# A nanobody against an AlpA family protein

A tryptophan ended the target chain, and in the starting model a nanobody rested aromatic side chains against it. That target was an AlpA family phage regulatory protein from Sphingomonadales. Every structure and outcome here was computed, and none was measured in an assay.

Target: MSSAPRRFVSDFITVSEFAELARMSRRSLDRLRQRRPDGFPTEYDFGTGEAKQSRQPRFKLEEVRAWLDSRALW

Starting nanobody: QVQLQESGGGLVQAGGSLRLSCAASGTTVSSNSNGWYRQAPGKEREFVATILRSGLAVYADSVKGRFTISRDNAKNTVYLQMNSLKPEDTAVYYCAVFDLDSGPTDYWGQGTQVTVSS

Structure prediction before any mutation:
């Protein structure tokens, strides 16, 4: 028996998904995003404008995995 | 309160398959992220797989391509399908539910033993 390959919908995840993977509150994750500790994943803005409401922060899943591994957070 | 009951463990030969189940009560699996972890004797508990509220599944590198996490919302149950098992997969497997809405709260089952013989 073999399982079908699982396809990730996106190579990028939201801030909320990052918090879920890291098992931390959104507030705690936001503090890390502000501090930018060594090796913290790069933030990509998928938004189309400069206004705060148009920002769409994303993280690469691969970078998030590597960071969680390096910190033994998951 | 929240209770998680794992089942489906056992003794299997290398190359074999097992499916673990985690029946939840007191919480809804689809409203939370769910995970499987394992602990071998003398080692720290390690991450195996998680499925997020969005349905995104993430796996440890050591099990990727061999294990599949899924859930059945009608049965309020999380599964771990384990294929191509290796002796190094021998461990107690724990399911977990992570409730982030009211503050991070981890709920853990008692575990089910998986033993893979060569």
């Amino acid at each position: 028996m073999s399982s079908a390959p699982r396809r990730f919908v996106s190579d990028f995840i939201t801030v909320s998904e990052f918090a879920e993977l890291a098992r931390m509150s959104r507030r705690s994750l936001d503090r890390l995003r502000q501090r930018r500790p060594d090796g913290f994943p790069t933030e990509y803005d998928f938004g189309t404008g400069e206004a705060k409401q148009s920002r769409q922060p994303r993280f690469k899943l691969e970078e998030v995995r590597a960071w969680l591994d390096s910190r033994a957070l998951w | 309160q929240v209770q998680l009951q794992e089942s489906g463990g056992g003794l299997v030969q290398a190359g074999g398959s097992l499916r673990l189940s985690c029946a939840a009560s007191g919480t809804t699996v689809s409203s939370n992220s769910n995970g499987w972890y394992r602990q071998a004797p003398g080692k720290e508990r390690e991450f195996v797989a998680t499925i997020l509220r969005s349905g995104l599944a993430v796996y440890a590198d050591s099990v990727k391509g061999r294990f599949t996490i899924s859930r059945d919302n009608a049965k309020n149950t999380v599964y771990l399908q384990m294929n191509s098992l290796k002796p190094e997969d021998t461990a107690v497997y724990y399911c977990a539910v992570f409730d982030l809405d009211s503050g991070p709260t981890d709920y853990w089952g008692q575990g089910t033993q998986v033993t893979v013989s060569s």

Numbering ran sequentially along each chain, without an antibody scheme. Binder Y37 and F47 met that tryptophan, target W74. CDR2 lay across the target's helical E17, E20 and L21, while CDR3 reached its loop at R23. All mutations were in the binder, and each variant was compared with the reference, the best design up to then.

## CDR2 and its neighbours

We began with L56A, A57S and Y59R in CDR2. L56 had grazed target I13 and E17, A57 had no stable contact, and the Y59 backbone hydrogen-bonded to target R65. Predicted affinity was lower. A56 and S57 reached target F8 and R6, but binder S54 lost its bond to target E17, and R59 sat near target R7, perhaps repelling it.

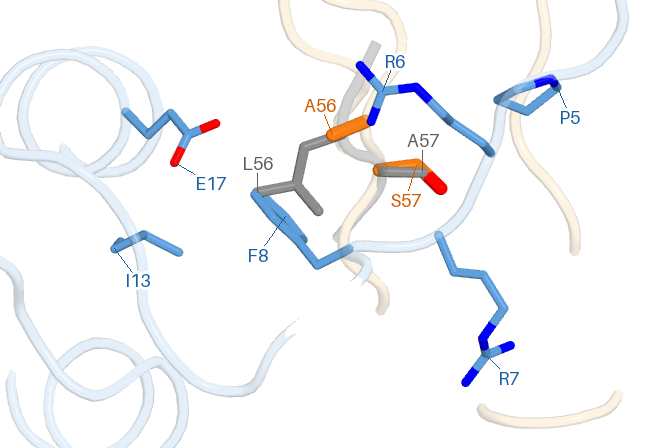
L56A and A57S near target R6, F8, I13 and E17, with old side chains gray, new ones orange and target residues blue. Only one of the repeated predictions is pictured each time, with dashes for its possible hydrogen bonds; the text follows the consensus of the predictions, so the two can differ.

Next came S33I in CDR1, with F98L and P104G in CDR3. S33 had leaned on target E20 and F98 on target R23, while P104 had no lasting partner. This variant had lower predicted affinity. The binder shifted, L98 only brushed R23, and binder Y37 left target W74. Weaker packing probably contributed.

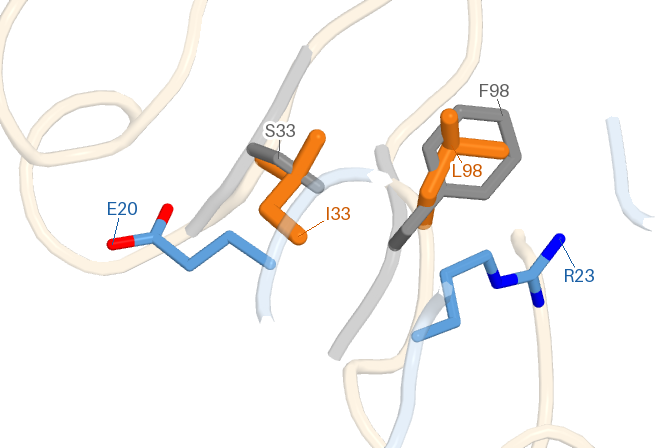
F98L and S33I near target E20 and R23, with the old binder laid onto the new pose.

S33W, S54L and Y59S changed the residues meeting target E20, E17 and R65, respectively. Predicted affinity was much lower, and no reliable pose emerged. Tryptophan may have crowded the helix, and leucine could not donate serine's side-chain hydrogen bond.

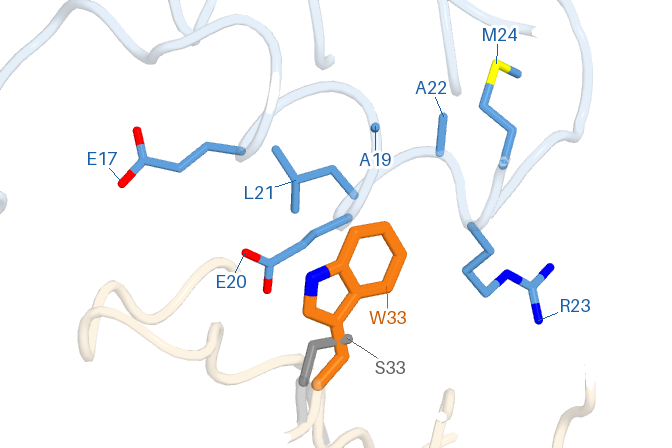
S33W laid onto the earlier pose, near target E20, L21 and R23.

## CDR3 and the target loop

Then came L100Q, P104V and D106Q. L100 had rested on target E20, R23 and M24, P104 had no consistent contact, and D106 formed a salt bridge with R23. Predicted affinity was higher, and this became the reference. Q100 hydrogen-bonded to the M24 backbone, and V104 lay along target R23, M24 and S25. Together these plausibly outweighed the lost salt bridge, since a loop offers both backbone partners and surface to cover.

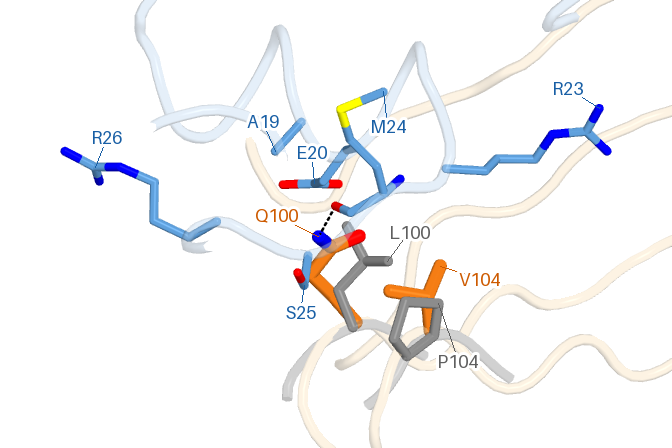
L100Q and P104V beside target E20, R23, M24 and S25.

## The helix around target E20

S33G, L52F and L56P followed. S33 now only skimmed target E20, L52 nestled against target E17, E20 and L21, and L56 grazed target I13 and E17. The variant's predicted affinity was far lower, with no dependable pose. Phenylalanine may have fitted poorly, or glycine and proline may have disturbed the loops.

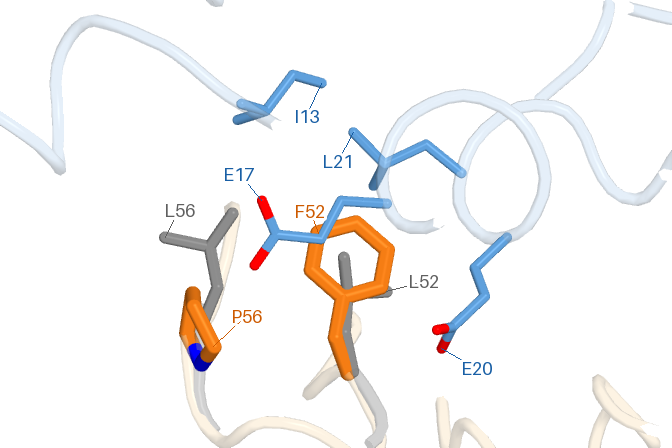
L52F and L56P laid onto the earlier pose, near target I13, E17, E20 and L21.

Another variant combined S33G, L52I and Y59M, altering the light touch on target E20, the helix packing and the residue bonded to target R65. Predicted affinity was much lower, and placement was uncertain. Isoleucine branches closer to the backbone than leucine, so shape may have mattered, although the shared S33G could also have been responsible.

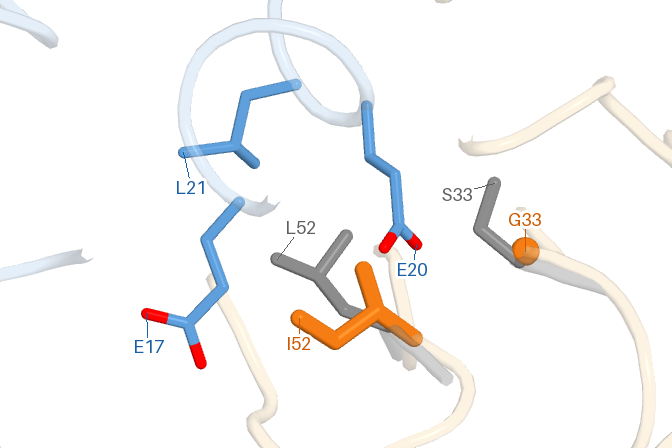
L52I and S33G laid onto the earlier pose, near target E17, E20 and L21.

Now consider R53H, Y59W and F98L. R53 had held target E20 by a salt bridge, packing and a backbone hydrogen bond, while Y59 met target R65 and F98 target R23. Far lower predicted affinity followed, without a credible pose. Histidine, shorter and mostly neutral, was probably a poor partner for the glutamate.

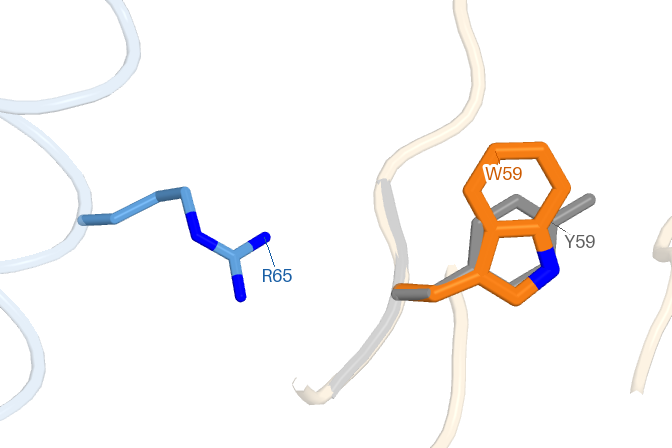
Y59W laid onto the earlier pose, near target R65.

With S33Q, R53N and L56V, that same salt bridge was in play, along with light contacts to target E20, I13 and E17. Predicted affinity was much lower, and the model settled on no trustworthy arrangement. Asparagine's lack of charge offered one possible explanation.

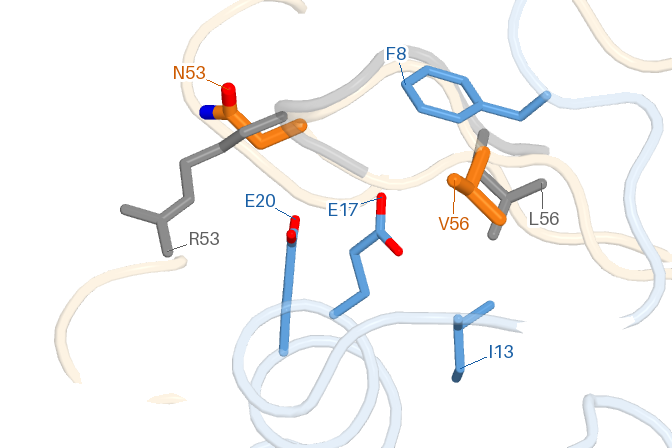
L56V and R53N near target I13, E17 and E20.

## The margins of the interface

N34M, A57T and D99E changed a position in each CDR, none in stable contact with the target. Predicted affinity came out higher, making this the reference. The new residues made no lasting contacts either, but binder S33 and T50 gained hydrogen bonds to target R23, while Q100 left target E20 and V104 left target S25. The effect was presumably indirect, perhaps through loop positioning, and no single mutation could be credited.

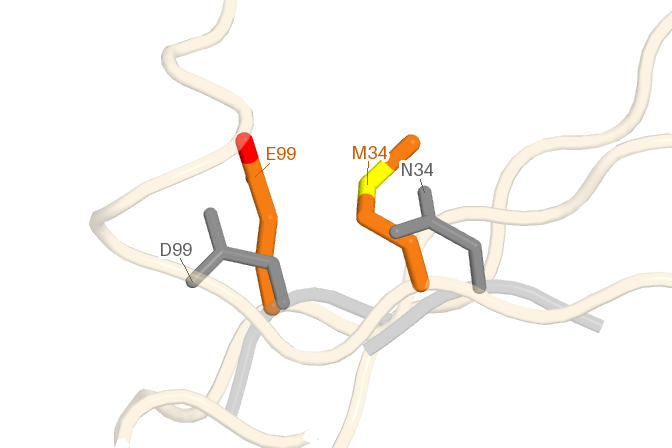
N34M and D99E, with no target residue close enough to be drawn.

## From target R23 to R65

S33H, T50S and R53H replaced those R23 partners and the arginine paired with target E20. The result was far lower predicted affinity. In a shifted pose, H33 bonded to the E20 backbone, S50 merely brushed target L21, and H53 kept only its backbone bond to E20. Losing the salt bridge and the R23 bonds was the likely cost.

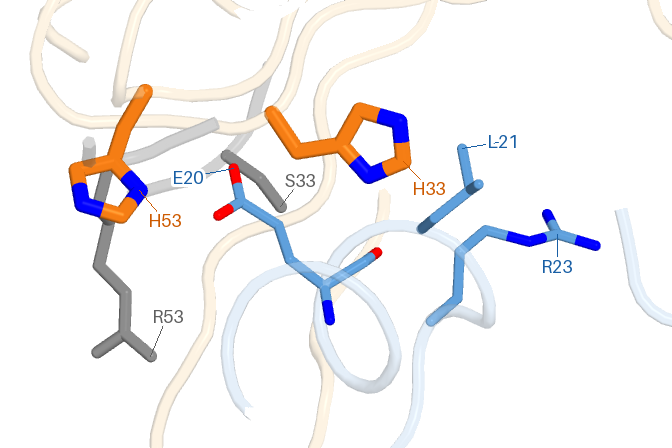
S33H and R53H near target E20, L21 and R23.

L52Q, S54T and Y59R altered the leucine on the target helix, the serine bonded to target E17 and the tyrosine at target R65. Predicted affinity was much lower, with no convincing pose. Polar glutamine probably suited the greasy surface of target L21 poorly.

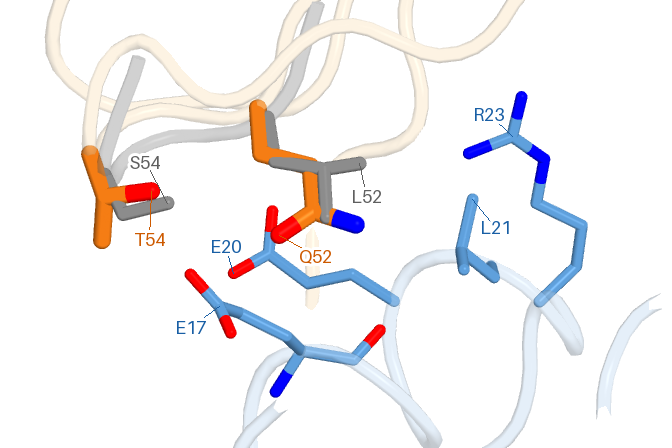
L52Q and S54T laid onto the earlier pose, near target E17, E20 and L21.

We moved to L56M, Y59I and S102E. L56 had grazed target I13 and E17, Y59 bonded to target R65, and S102 skimmed target S25. Here predicted affinity was lower. M56 settled against target I13 and L61, and I59 kept the backbone bond, which needed no tyrosine ring. However, binder S33 and T50 lost their bonds to target R23, possibly outweighing the added packing.

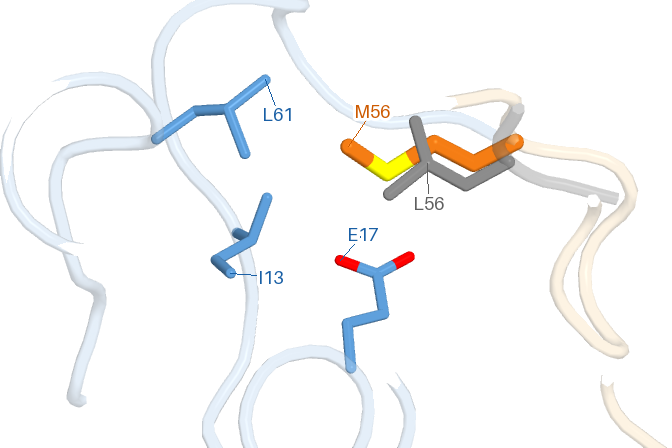
L56M near target I13, E17 and L61.

V58Y, F98W and G103S each added bulk. V58 had sat among target L21, L61 and W74, F98 lay on target R23, and G103 skimmed target S25. Predicted affinity was far lower. W98 still covered R23, but Y58 traded the leucines for target R65, and binder Y59 lost its bond to that arginine. The hydrophobic patch may have been too tight for tyrosine.

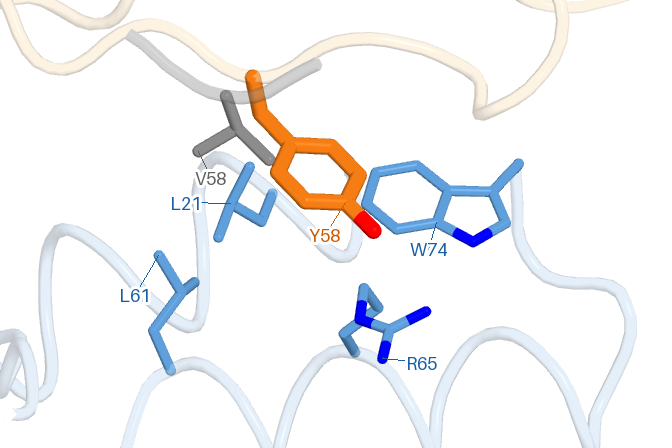
V58Y among target L21, L61, R65 and W74.

## CDR1 between target E20 and R23

S30G, S33A and G103E came next. S30 had no regular partner, S33 touched target E20 and bonded to target R23, and G103 brushed target S25. The model gave lower predicted affinity. Binder R53 gained a bond to target S16, but A33 lacked a hydroxyl, and binder T50 also let go of R23. Those losses probably mattered more.

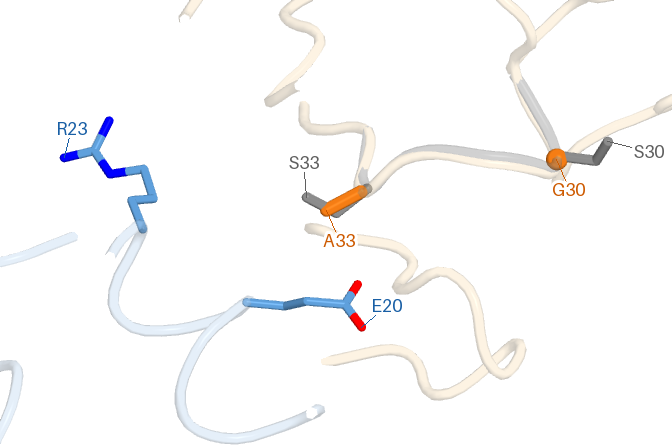
S33A and S30G near target E20 and R23.

S33Y, L52Y and R53L changed residues that all contacted target E20. Predicted affinity was much lower, and no pose could be trusted. The tyrosines may have crowded the helix, while leucine could form no salt bridge.

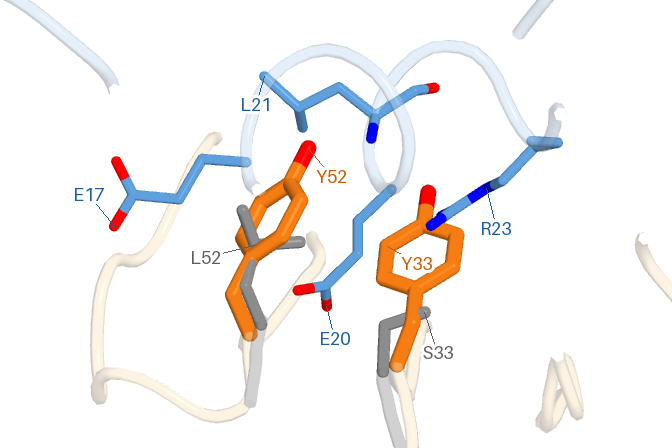
L52Y and S33Y laid onto the earlier pose, near target E17, E20, L21 and R23.

S33A, F98L and S102D replaced a hydroxyl and a ring that met target R23, plus a serine skimming target S25. Predicted affinity was far lower, with the binder's position unresolved. Weakening both R23 contacts at once was a plausible cause.

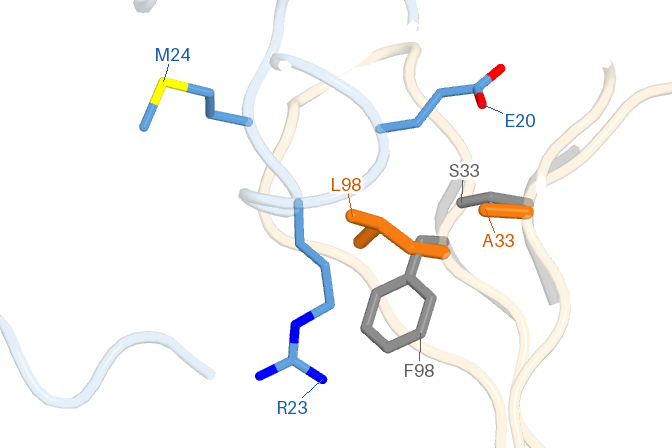
S33A and F98L near target E20, R23 and M24.

## The whole interface

The best design carried L100Q, P104V and D106Q, plus N34M, A57T and D99E. Its predicted affinity was far higher than the start's, and its modelled interface was moderately confident.

Final nanobody: QVQLQESGGGLVQAGGSLRLSCAASGTTVSSNSMGWYRQAPGKEREFVATILRSGLTVYADSVKGRFTISRDNAKNTVYLQMNSLKPEDTAVYYCAVFEQDSGVTQYWGQGTQVTVSS

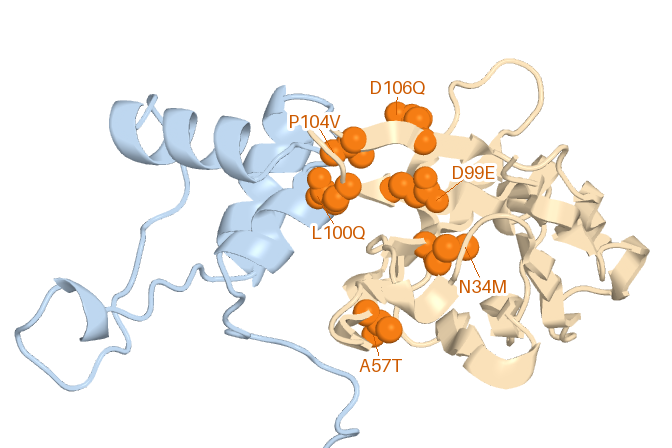
The final complex, with the target pale blue, the binder pale orange and side chains differing from the start as orange spheres.

So what did the predictions favor? On the target's helices, they favored binder leucine 52 against L21, arginine 53 for E20, serine 54 for E17, and a compact valine 58 among L21, L61 and W74. Binder Y37 and F47 covered target W74, while binder D61 and the Y59 backbone held target R65.

At the target loop, they favored surrounding R23 with hydroxyls from binder S33, Y37 and T50, and packing from F98 and V104, with Q100 bonding to the target's M24 backbone. An acid at binder position 106 appeared dispensable.

They disfavored variants that replaced binder S33, L52, R53 or F98, enlarged V58, or gained peripheral packing while losing central hydrogen bonds. Because mutations always came in groups, each of these preferences remained an inference.